The target is holo-[acyl-carrier-protein] synthase from Gammaproteobacteria.

Target sequence: MKSSFEGFFVFGRHMILGIGSDMVEVARIAALQQKHPTFAQRILCEQEYAQWQSRKACVAFLAKRWAAKEAVFKALGTGLRDGMRFQQVCIENDALGKPEVCLHGAAAQRAAQMGIRVIHLSLSDERNFALAFAVAEGDLTGTV

Starting minibinder sequence: HSSFFFVVYLPSDTLELIIKMAEKFLKKIKKRSDELSDEEIKEMHKEFLKKLDRFIEEEEKELR

In silico complex, binder last:
């Protein structure tokens, strides 16, 4: 058996390539949406915007998406620069309701450059806060 | 904050541990949210991130 870390060739071929976390006050997101009516459209991708509308424009939903996308960008090792926008991160649920991260545009290009194949996302909502935790996993043998 | 923003190289079995730590923390906050003030929740999140950072540093050290 190879040792687990002989020159970054890891048994199992998966590595953690980035980690991010965010916490945001729901009231802060509510204030932003009230002050800037286009705020949700600038944050949510098309599928998420439809979901938000079907949930009667629930602010807690919007806060969860903000926290999730902030955590994802932190895991990518970057901020909102080089053409990156929150709408390029889409959070969808599988058949069991588990959140899945889909990347587009500059965010997808960054993930590919890092060798990221999947971003694991954990979310929680509270009356006053949205909390998110993102772990980017990938393959060191991949070309970026 | 940005101190919990890493590009790291850890094996995938460490991934499961980290995800479990994060999920356990999130459940703890949700379970106790009615008894905790906003300031207490913020402090607990900060403390969790410090513990996670130390765990990651120790795991990276053991890999070397």
């Amino acid at each position: 058996m190879k040792s687990s870390f002989e020159g970054f060739f890891v048994f199992g071929r998966h590595m953690i390539l980035g980690i991010g976390s965010d916490m945001v006050e729901v009231a802060r997101i509510a204030a932003l949406q009230q002050k800037h009516p286009t705020f949700a459209q600038r944050i949510l991708c098309e599928q998420e915007y439809a979901q938000w509308q079907s949930r009667k424009a629930c602010v807690a939903f919007l806060a969860k998406r903000w926290a999730a996308k902030e955590a994802v960008f932190k895991a990518l090792g970057t901020g909102l620069r080089d053409g990156m926008r929150f709408q390029q991160v889409c959070i969808e649920n599988d058949a069991l309701g588990k959140p899945e991260v889909c990347l587009h545009g500059a965010a997808a290009q960054r993930a590919a450059q890092m060798g990221i194949r999947v971003i694991h996302l954990s979310l929680s909502d509270e009356r006053n806060f949205a909390l998110a935790f993102a772990v980017a996993e990938g393959d060191l043998t991949g070309t970026v | 904050h940005s101190s919990f923003f890493f590009v790291v190289y850890l094996p995938s079995d460490t991934l499961e541990l980290i995800i479990k730590m994060a999920e356990k923390f999130l459940k703890k906050i949700k379970k106790r949210s009615d008894e905790l003030s906003d300031e207490e929740i913020k402090e607990m999140h900060k403390e969790f991130l410090k513990k996670l950072d130390r765990f990651i540093e120790e795991e990276e050290k053991e890999l070397r």

Every structure and effect described here came from computed predictions, with nothing measured experimentally.

The first design, V8->L/P11->V/S33->Y/D38->I, ranked lower than the starting binder, its parent. Binder loop residues V8 and P11 had sat by target I16, S33 in the first helix against target E126, and D38 in the second helix had hydrogen-bonded to target N128. Isoleucine cannot make that side-chain bond, but the design could not be placed reliably, so the cause remained open.

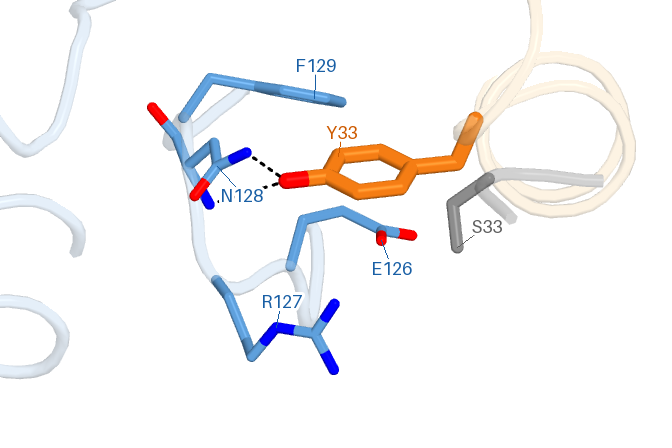
S33->Y near target E126 and R127, with the old side chain gray, the new one orange and target residues blue. In every panel, a dashed line is a polar contact in that particular model; some don't hold up in repeat predictions, and the text doesn't count them.

L10->T/I29->R/I41->M/L63->I was predicted to weaken binding greatly. In the parent, loop residue L10 lay against target I16, helical I29 and I41 approached target E126 and F129, and L63 had no steady partner. No dependable complex emerged. Threonine may have covered the hydrophobic target I16 less well than leucine, though any of the changes could have contributed.

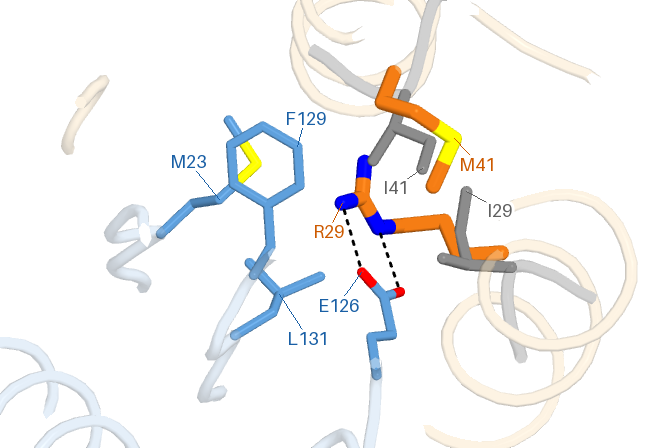
I29->R/I41->M with target M23, E126, F129 and L131.

With F4->Q/P11->I/L15->Y/D34->Q, the design ranked lower. Binder F4 in the strand and P11 had only grazed the target, whereas in the first helix L15 had nestled among target I16, H120, V135 and E137, and D34 had formed a salt bridge with target R127. Crowding that site or removing the charge could have hurt, but the new arrangement was too uncertain to tell.

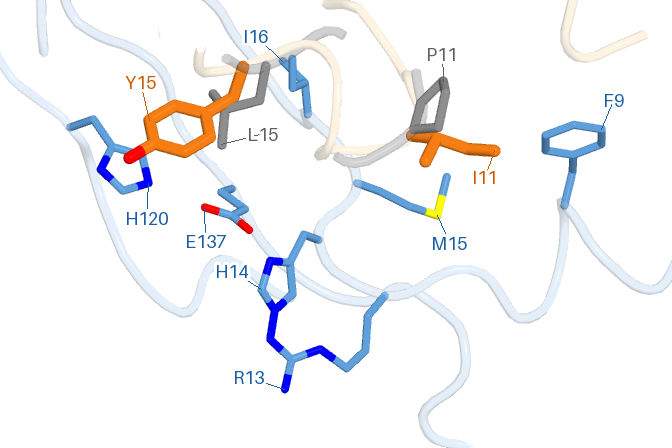
L15->Y/P11->I with target H14, M15, I16, H120 and E137.

F6->Y/D38->K was predicted to strengthen binding and became the parent. Binder position 6, in the strand, went from a backbone hydrogen bond with target I19 to packing against it. Position 38 traded its bond to target N128 for a salt bridge with target E25, while staying against F129. A positive charge plausibly suited that acidic neighbor, although neither change was tested alone.

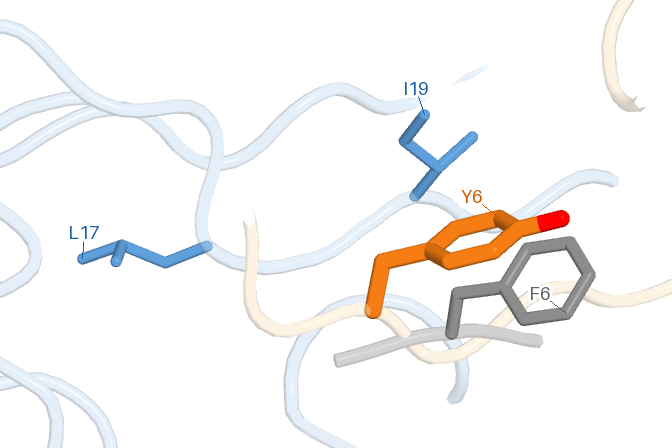
F6->Y beside target L17 and I19.

Y6->E/L15->M/F25->I/I29->V ranked far lower than this new parent. Binder Y6 had rested on target I19 and L15 on target I16, H120 and V135, while F25 and I29 in the first helix skimmed target L131. Glutamate would be a poor partner for a hydrophobic surface, but there was no trustworthy structure to check that idea against.

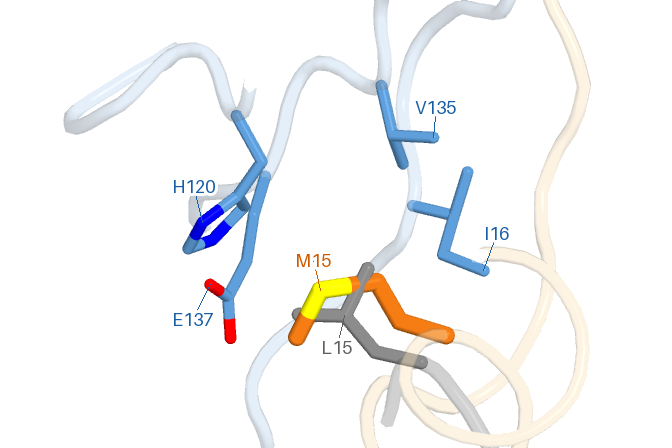
L15->M among target I16, H120, V135 and E137.

Predicted binding also weakened sharply with I18->W/I19->G. These neighbors in the binder's first helix had contacted target F133 and H120, respectively, and their replacements could not be located with confidence. Tryptophan may have been too bulky, while glycine removes a packing side chain and tends to destabilize helices.

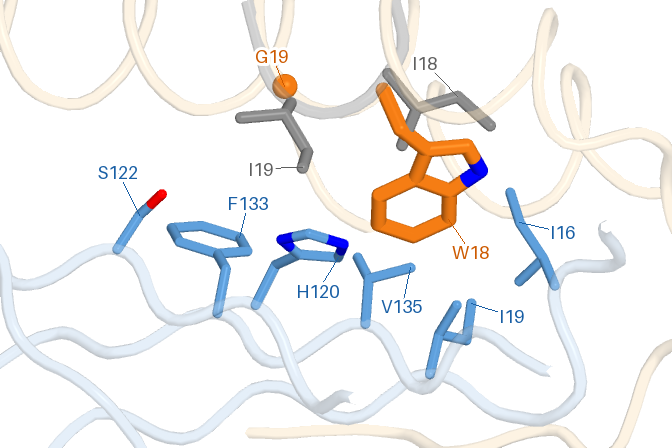
Binder I18->W/I19->G with target I19, H120, F133 and V135.

F5->S/Y9->N ranked lower. Binder F5 in the strand had leaned on target G77, and Y9 in the loop on target L140. Their small polar replacements only brushed target G18 and M15, and binder I18 lost its contact with target F133. The aromatic rings probably supplied reach that the shorter side chains lacked.

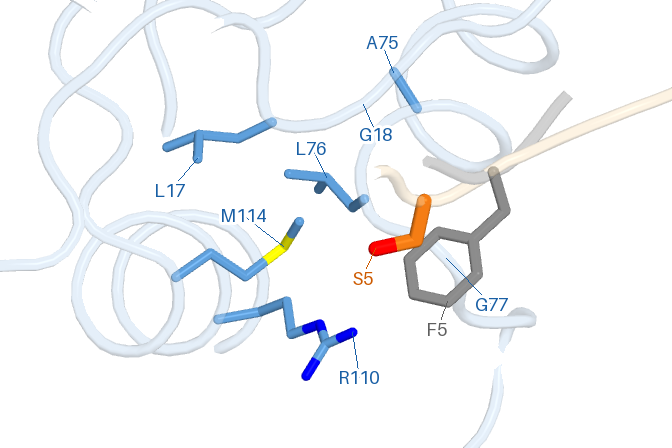
F5->S near target L17, G18 and G77.

T14->Y/H45->F was predicted to strengthen binding greatly, and both changes were carried forward. In the binder's second helix, H45 had hydrogen-bonded to target S21 and touched M23. F45 gave up that bond and settled against target D22, M23, L131 and F133. In the first helix, Y14 just reached target I16, where T14 had had no steady contact. The binder's strand and loop also gained packing, although I18 and L52 left target F133 and K30 lost a salt bridge to target D125. A nonpolar ring on a largely hydrophobic patch seemed the likeliest explanation, but it was not isolated from Y14.

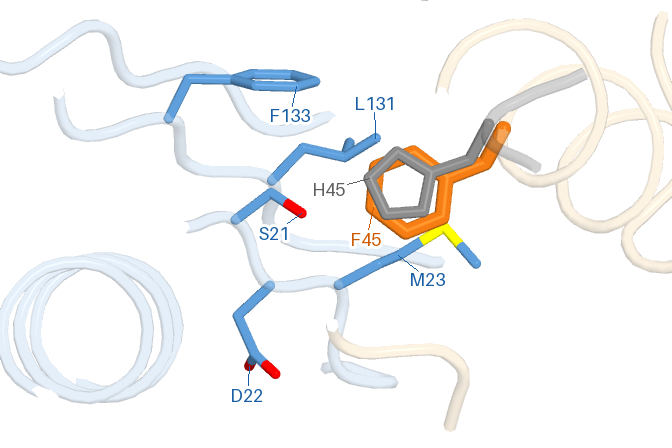
H45->F with target S21, D22, M23, L131 and F133.

V8->T/A22->I/I29->H/I41->Q ranked higher and took over as the parent. Binder H29 hydrogen-bonded to target E126, which isoleucine had only grazed, and lay against E126 and L131. Neighboring K30 also engaged target E126. Binder T8 kept its backbone bond to target L17 with less packing, I22 in the first helix stayed on target F133, and Q41 in the second kept target F129 but left E126. A hydrogen-bond donor beside the glutamate may have helped, though the gain belonged to the whole set.

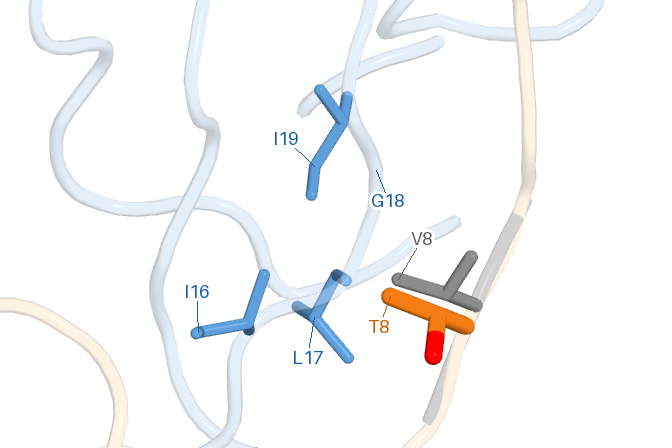
V8->T alongside target I16, L17, G18 and I19.

S2->I/Y6->R/Y14->V/H29->I was predicted to weaken binding. Near the binder's N terminus, I2 gained a backbone bond to target M23, and V14 remained marginal. However, R6 lost the backbone bond that Y6 made with target I19 in this parent. With isoleucine back at 29, the bonds from binder positions 29 and 30 to target E126 and D125 disappeared, consistent with a useful role for histidine.

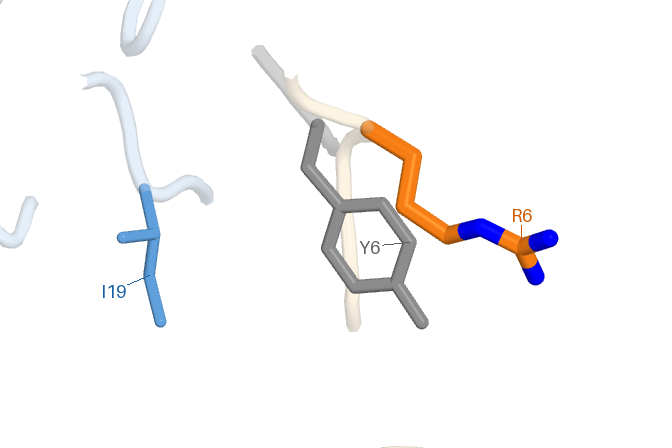
Y6->R next to target I19.

V7->Q/Y9->Q left the ranking essentially unchanged, so the parent stayed. Binder strand position 7 made only glancing contacts around target L17 and M114 with either side chain. Q9 lost target L17 but still reached L140, suggesting that an aromatic ring was dispensable there.

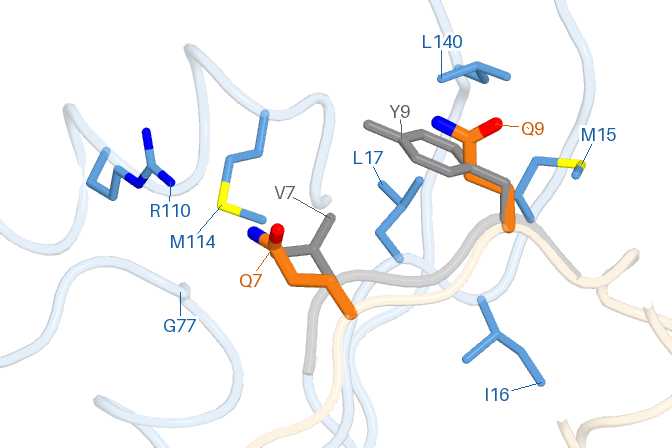
V7->Q/Y9->Q with target L17, M114 and L140.

For S2->G/I18->K, the ranking was far lower. Binder S2 had scarcely met target D22 and M23, while I18 had rested against target I19. The design had no reliable placement. A charge at a hydrophobic contact was a plausible cause, and would fit the earlier tryptophan result if position 18 needed a moderately sized nonpolar residue.

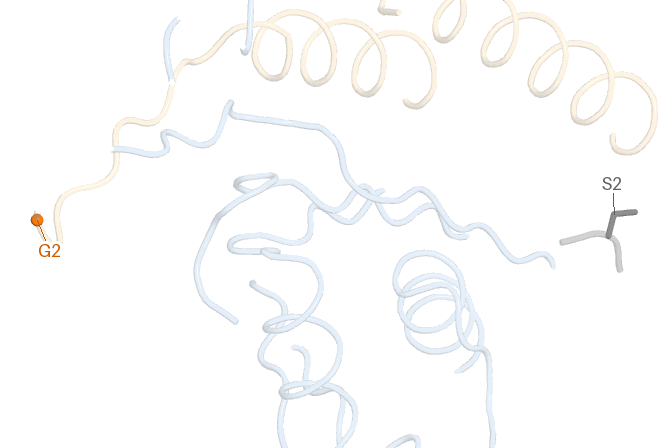
S2->G laid onto the parent's pose, with no target residue close enough to draw.

F4->W/V7->Q ranked about level with the parent and was not kept. Binder W4 preserved the backbone bond to target S21 and added packing against target I19 and G20, while Q7 stayed peripheral. Elsewhere, binder Q41 gained hydrogen bonds to target E126 and N128 as H29 and K30 lost theirs to E126, so gains and losses may have cancelled.

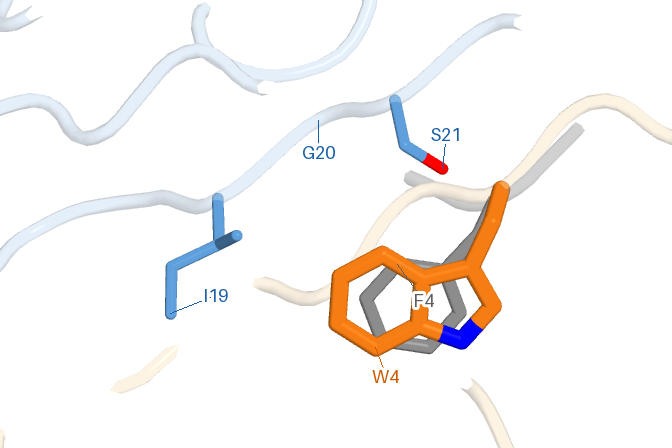
F4->W beside target I19, G20 and S21.

S2->I/F4->W likewise made little difference to predicted binding, leaving the parent in place. Binder W4 again reached target I19, I2 gained packing and a backbone bond with target M23, and S3 bonded to target D22. The contacts did not explain why these additions brought no benefit.

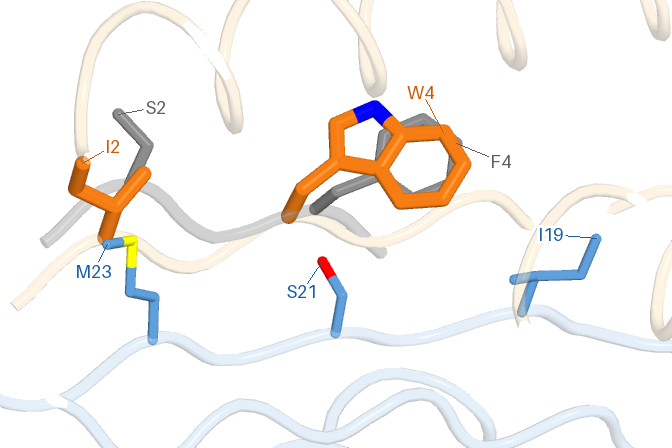
F4->W/S2->I with target I19, S21 and M23.

H1->Y/L15->F/K42->I/F45->I ranked far lower. The binder's terminal Y1 lay against target M23, and F15 kept leucine's partners while adding target E137. In the second helix, I42 met target M23 but lost lysine's salt bridge to E25 and contact with F129. Binder I45 retained target M23 and L131 but no longer reached D22 or F133. Losing the charge and the broad ring probably mattered, though crowding at position 15 was also possible.

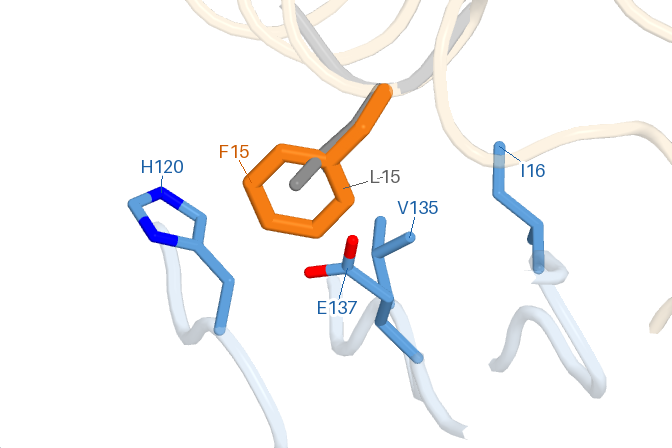
L15->F among target I16, H120, V135 and E137.

F4->P/L15->P/L26->K/H29->R was predicted to weaken binding severely. Binder P4 lost the backbone bond to target S21, and P15 lost target H120 and V135. Proline lacks a backbone NH and often disrupts strands and helices. In the first helix, K26 hydrogen-bonded to target S122 and L123 but abandoned leucine's hydrophobic partners, target L131 and F133. R29 formed a salt bridge with target E126, while binder K30 lost its bonds to target D125 and E126. The new polar contacts apparently could not offset the losses.

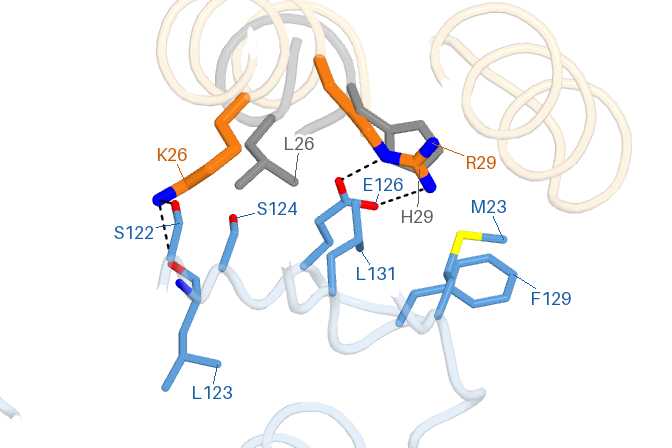
L26->K/H29->R with target S122, L123, S124, E126 and L131.

The best design overall carried F6->Y/V8->T/T14->Y/A22->I/I29->H/D38->K/I41->Q/H45->F. It ranked far higher than the start, and its interface was predicted with confidence.

Final sequence: HSSFFYVTYLPSDYLELIIKMIEKFLKKHKKRSDELSKEEQKEMFKEFLKKLDRFIEEEEKELR

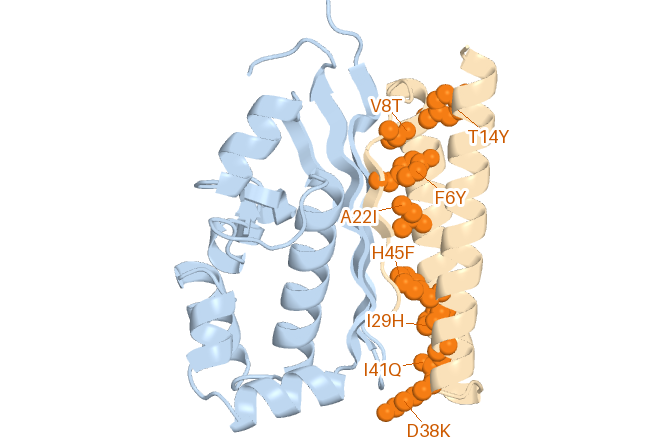
The whole final complex, with the target pale blue, the binder pale orange and side chains that differ from the start as orange spheres.

The predictions favored a binder whose strand and loop paired with the target's backbone from H14 to S21, through binder positions 4, 6, 8, 10 and 12. Aromatic residues suited binder positions 4 to 6, while 7 and 9 tolerated glutamine. On the helices, the favored pattern was aliphatic side chains at 15, 18, 19, 22 and 26 and phenylalanine at 45, covering the target surface around I16, I19, M23, H120, L131 and F133. Polar binder residues completed the interface: H29 and K30 by target D125 and E126, D34 opposite target R127, and lysines at 38 and 42 near target E25 and F129.

The predictions disfavored designs that put charges on the hydrophobic contacts, introduced proline or glycine into the contacting strand or helix, shrank the rings at binder positions 5 or 45, or replaced binder L15. Because changes were always tested in groups, these preferences for individual positions remained inferences.